The target is a plasmid stabilization protein from Betaproteobacteria. Its binding site spans a helical segment and neighbouring loops, where hydrophobic side chains lie among backbone groups available for hydrogen bonding.

Target sequence: MRVRFLEVARQEIAEAAEYYAAISPKLGQAFKWELRQMLRRVATMPTAWPPAGEGTRKCLMSRFPYLVIYAPLPDEVLVLTVGHQHRQPGYWRDRLAALKQ

The starting design is a minibinder of 93 residues: SLNMSREEMLELARKAAKDPKARDEAMDVIREFAKQPERGLEPHRLKLYTLAENYKKAKEKGDEEDAEYIAVKALKRFEFLLEILEEMEKKNQ

All structures and effects on binding described here are computed predictions, and none has been measured.

The binder meets the target with its third and fourth helices. On helix 3, P43 rests against target P65 and H84, H44 hydrogen-bonds to target Y20, and L46 and K47 meet the target loop around H86. On helix 4, R77 hydrogen-bonds to the backbone of target M61 and S62, and F80 lies against target L27, R63 and F64. Further along, binder I84, M88 and K91 gather around target I23.

The first round, K47L, is expected to help. The lysine lies against target Q85 and makes a backbone hydrogen bond to H86, whereas the leucine settles against target P65. A nonpolar side chain plausibly suits the proline ring better than a charged one. The change is carried forward in the running best.

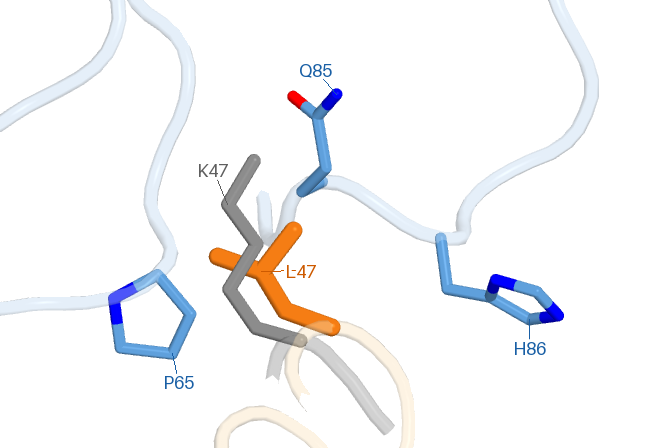
K47L beside target P65, Q85 and H86, with the old side chain in gray, the new one in orange and target residues in blue. The close-ups each come from a single predicted structure, whose polar contacts are dashed; the description keeps to bonds found in a majority of the models.

In round 2, R77I+F80Q is expected to hurt greatly. Isoleucine cannot supply the arginine's hydrogen bonds to target M61 and S62, and glutamine puts a polar amide where a ring meets target L27 and F64. The binder can no longer be placed reliably, and either change could be responsible.

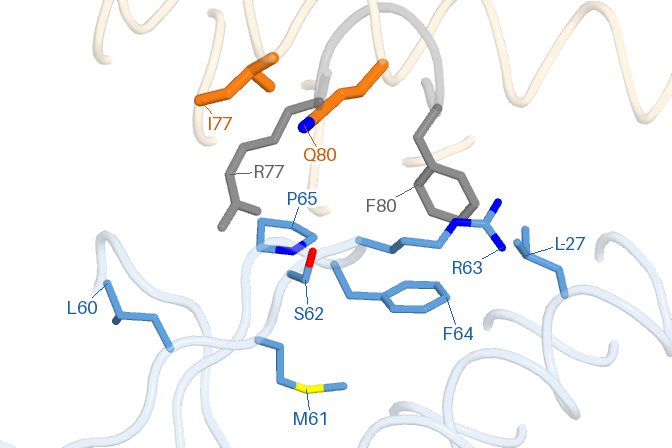
R77I+F80Q with target L27 and the stretch from L60 to P65.

Round 3 makes R77F alone, which is expected to hurt badly. No dependable binding arrangement emerges. Phenylalanine is bulky but has no side-chain hydrogen-bond donor, which suggests that the backbone of target M61 and S62 needs a polar partner here.

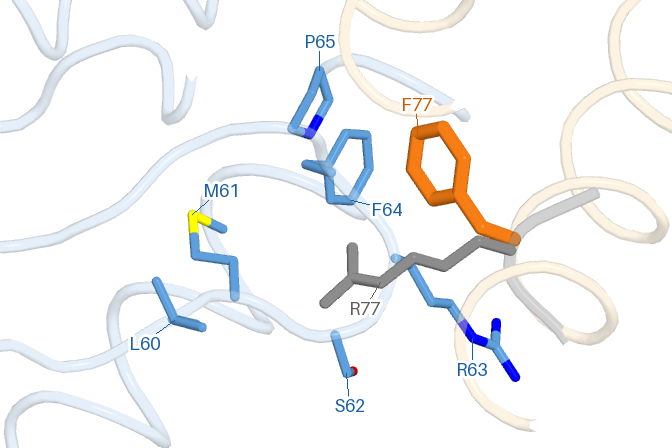
R77F beside target M61, S62 and their neighbours.

R77Y+K91F, in round 4, is expected to hurt severely. Both changes replace flexible, positively charged donors to the target backbone, at M61 and S62 for binder R77 and at A22 for binder K91. A tyrosine hydroxyl may be a poor substitute for guanidinium, but the placement is uncertain and the effects cannot be separated.

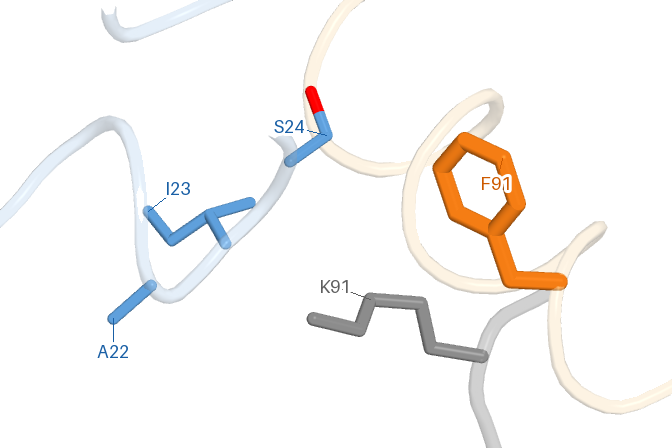
K91F near target A22, I23 and S24, with the variant laid onto the earlier design's pose.

Round 5 brings R77L, and it is expected to hurt considerably, leaving the binder without a well-defined position. Leucine fits helices well, so the likelier cause, as with phenylalanine, is the loss of arginine's bonds to the target loop.

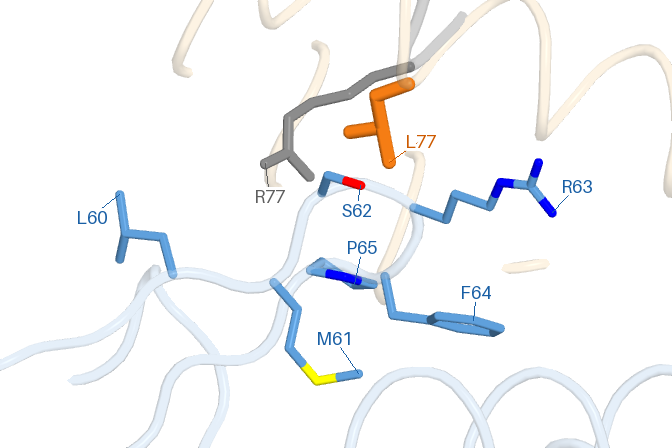
R77L alongside target residues L60 to P65.

The pair T50R+F80S in round 6 is expected to hurt a great deal. Binder T50, on helix 3, only grazes target H86 and becomes a long, charged residue, while serine removes most of the nonpolar surface facing target L27 and F64. Either could be disruptive, and the modelled complex is too uncertain to show new contacts.

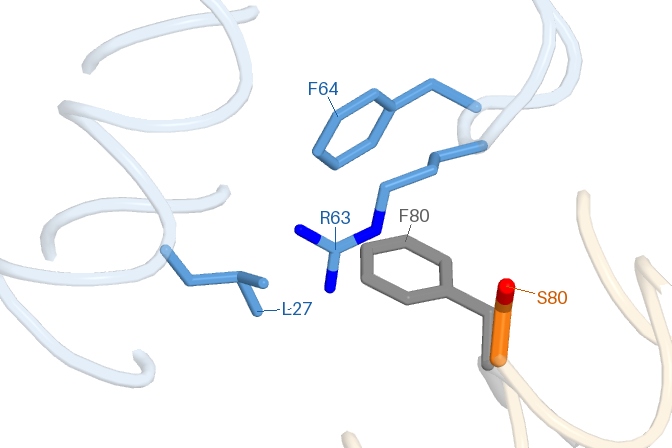
F80S facing target L27, R63 and F64.

In round 7, F80L+M88E is expected to hurt markedly. Leucine keeps binder position 80 hydrophobic but is shorter and branched, and glutamate brings a charge where methionine covers target I23. Poorer fit and an ill-placed charge are both possible, with no trustworthy structure to distinguish them.

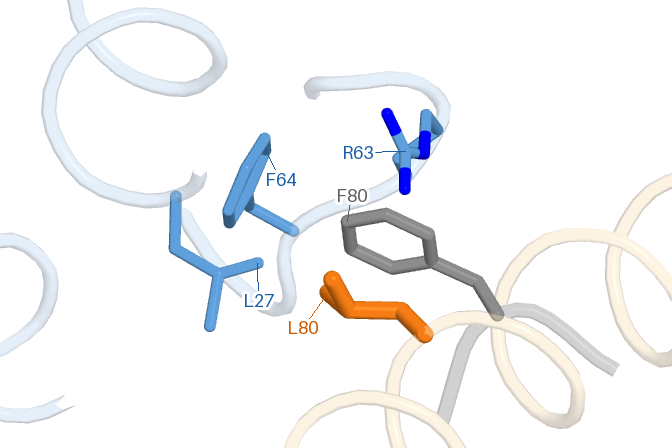
F80L among target L27, R63 and F64.

L47P+K91L follows in round 8 and is expected to hurt sharply, with no reliable placement. Proline lacks a backbone amide hydrogen and may distort helix 3 where it meets target P65. Leucine at binder position 91 also cannot make the lysine's bond to target A22.

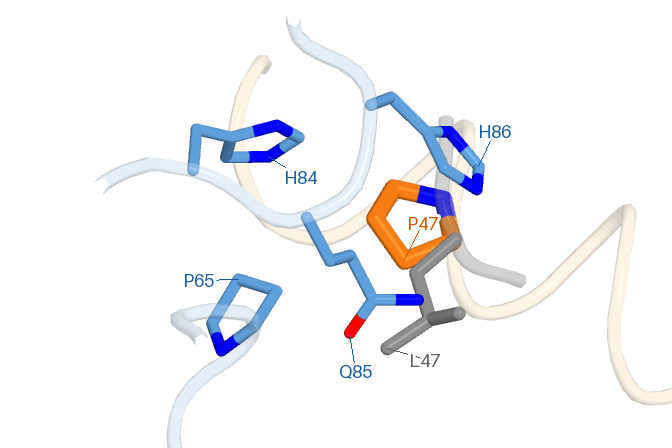
L47P near target P65, H84, Q85 and H86.

Round 9 combines L48M+F80V, which is expected to hurt substantially. Binder L48 has no consistent contact with the target, whereas F80 sits directly in the interface. The valine is thus the likelier cause, although the poorly defined complex cannot establish this.

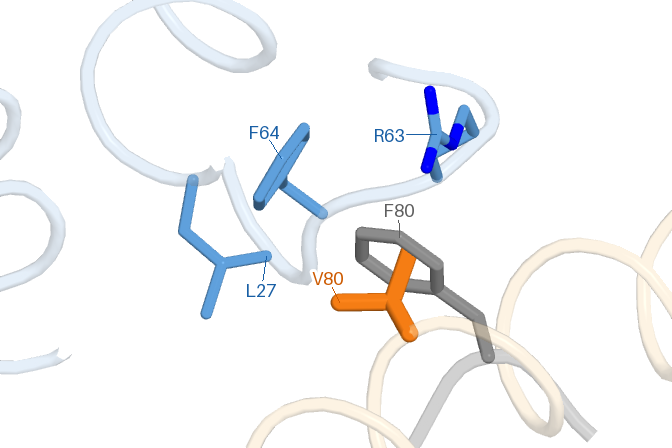
F80V, from the paired change, with target L27, R63 and F64.

On its own, in round 10, F80V is expected to hurt greatly. This change is therefore enough to leave the binding arrangement unresolved. Valine is short and β-branched, and probably cannot reach far enough toward target R63 and F64.

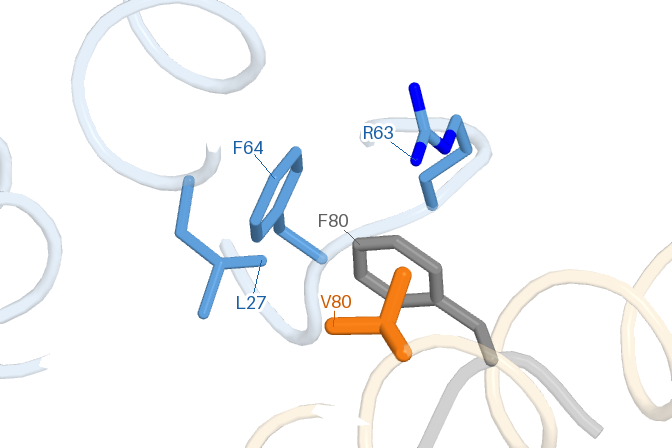
F80V alone beside target L27, R63 and F64.

Round 11 introduces T50N+E87N, which is expected to hurt. Binder T50 brushes target H86, and binder E87 brushes target I23 and S24, but neither asparagine holds a steady contact. Binder P43 gains contact with target H86. These small differences do not clearly explain the result, and the running best still carries only K47L.

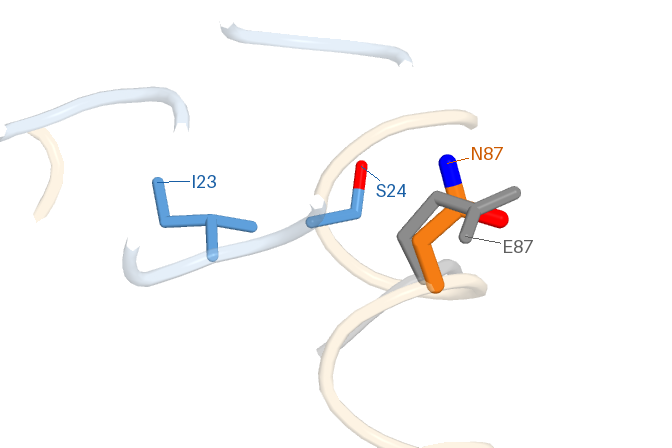
E87N next to target I23 and S24.

In round 12, T50S+K76I is expected to help. Serine gives up the threonine's faint contact with target H86, while isoleucine on helix 4 just reaches target S62 and R63, which the lysine does not steadily touch. Binder L47 also gains packing against target L60, and binder R77 against target S62. The benefit may come from closer seating of these neighbours, though neither change can be credited alone. Both join K47L in the running best.

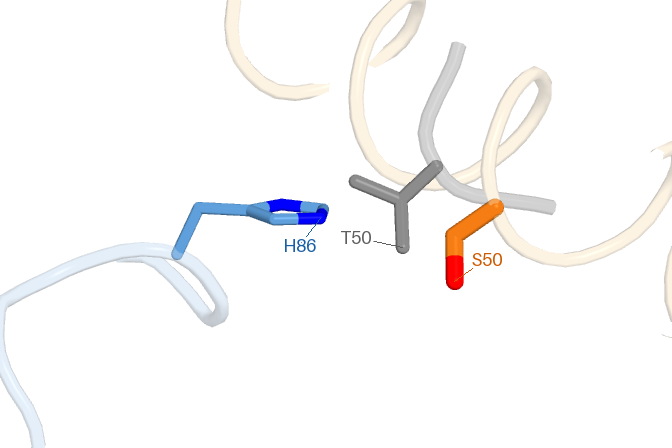
T50S near target H86.

R77S+F80N, in round 13, is expected to hurt heavily. Serine loses the bonds to target M61 and S62, and asparagine merely skims target S62 and R63. The binder shifts: its E42 and P43 move onto target Y19, P43 trades packing against target P65 and H84 for a backbone bond to H84, and its L46 leaves target H86. Long side chains at these helix 4 positions thus appear to hold helix 3 in register as well.

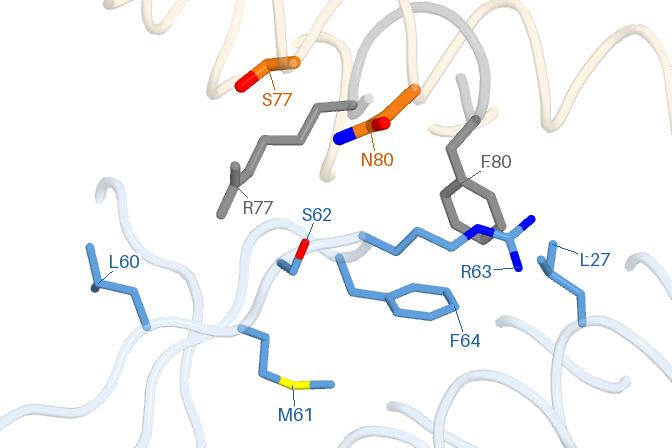
R77S+F80N with target L27 and residues L60 to F64.

Round 14 makes I76G+K91E, and this is expected to hurt. Glycine removes the light contact with target S62 and R63 and may loosen the helix. Glutamate cannot donate the lysine's hydrogen bond to target A22 and scarcely reaches I23. Binder E87 also loses its packing against target L27.

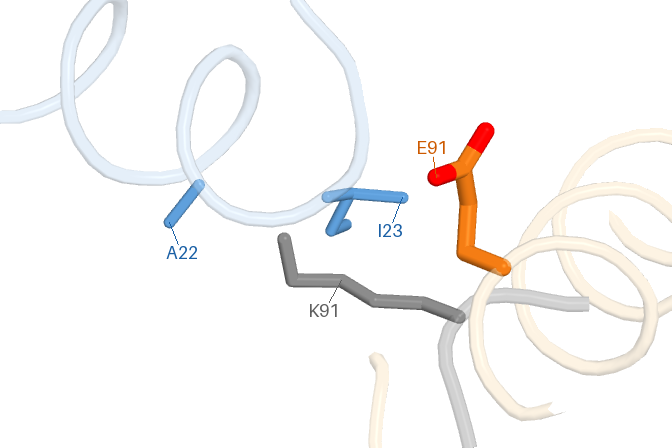
K91E beside target A22 and I23.

The changes of round 15, L46Q+E87Y, are expected to hurt. Glutamine still lies against target H86, and tyrosine meets target I23 and S24 instead of the glutamate's partner, L27. Binder K91 gains a bond to the backbone of target I23. The contacts give no clear explanation, though glutamine may cover the histidine ring less favorably than leucine.

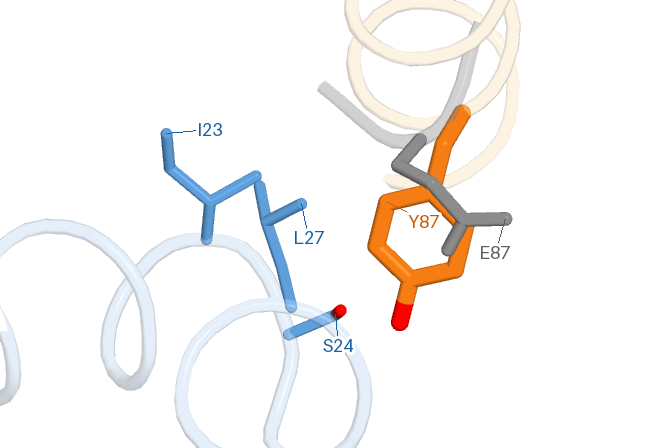
E87Y with target I23, S24 and L27.

In round 16, L47F is expected to hurt strongly. In the running best, the leucine touches target L60, P65 and Q85. Phenylalanine keeps L60 and Q85 but loses P65, suggesting that its rigid ring is too large to nestle against the proline.

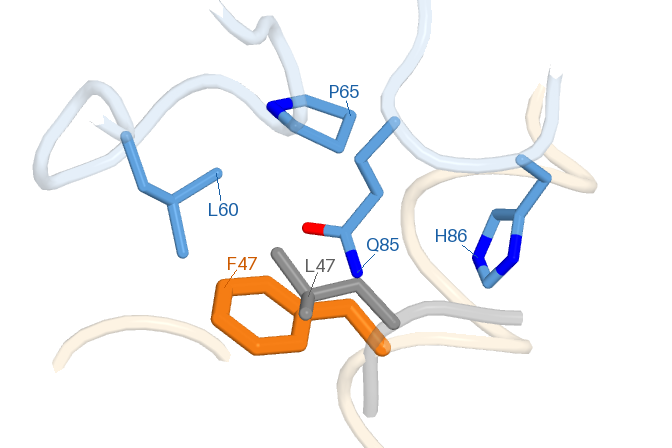
L47F amid target L60, P65, Q85 and H86.

Round 17 pairs L47V+F80M, which is expected to help greatly. Valine leaves target L60 but keeps P65 and Q85, and adds packing and a backbone hydrogen bond to H86. Methionine retains target R63 and F64 while giving up L27. Binder H44 gains contact with target F64, and binder I76 and R77 pack against target R63. A smaller residue at 47 and a long, flexible one at 80 may let both helices sit closer, but their separate contributions are unknown. Both changes are kept.

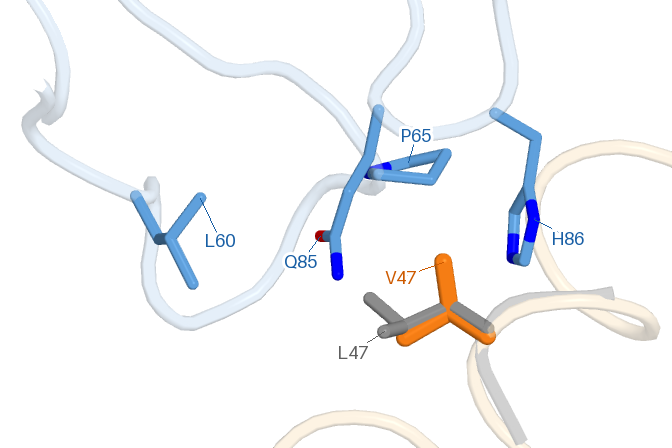
L47V amid target L60, P65, Q85 and H86.

The best design overall carries K47V+T50S+K76I+F80M relative to the start. It is predicted to bind far better than the starting design, and its interface is modelled with confidence.

Final sequence: SLNMSREEMLELARKAAKDPKARDEAMDVIREFAKQPERGLEPHRLVLYSLAENYKKAKEKGDEEDAEYIAVKALIRFEMLLEILEEMEKKNQ

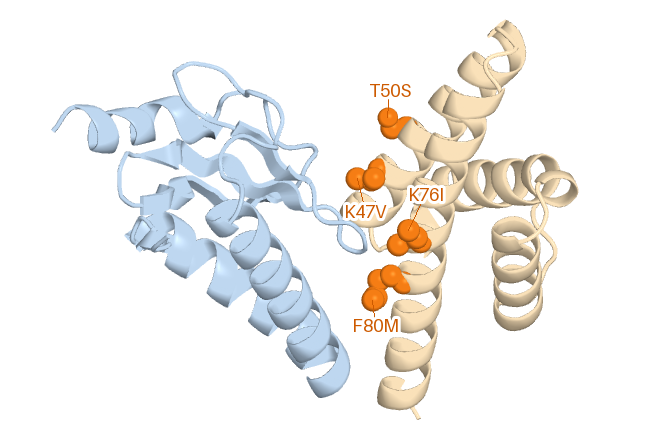
The whole final complex, with the target in pale blue, the binder in pale orange and side chains that differ from the start as orange spheres.

The predictions favor a binder that grips the target loop from M61 to P65 with both hydrogen bonds and nonpolar packing. Binder position 77 calls for arginine, which bonds to the backbone of target M61 and S62. Position 80 suits a hydrophobic side chain long enough to reach target R63 and F64, either phenylalanine or, alongside V47, methionine. Position 47 suits a modest aliphatic residue against target P65, and I76 is favored together with S50.

Around this centre, the best design keeps P43, H44 and L46 against target Y20, P65, H84 and H86. Its I84, E87, M88 and K91 line the target's helical segment, with K91 bonding to the backbone of target A22, and its E83 forms a salt bridge with target K26. None of these outer residues is varied alone, so their roles rest mainly on the modelled contacts.

The predictions weigh most clearly against a nonpolar replacement for binder R77, valine at 80 and phenylalanine at 47. On the weaker evidence of paired changes, they also discourage polar residues at 80, proline at 47, glycine at 76, a negative charge at 88 and the replacement of E87 or K91.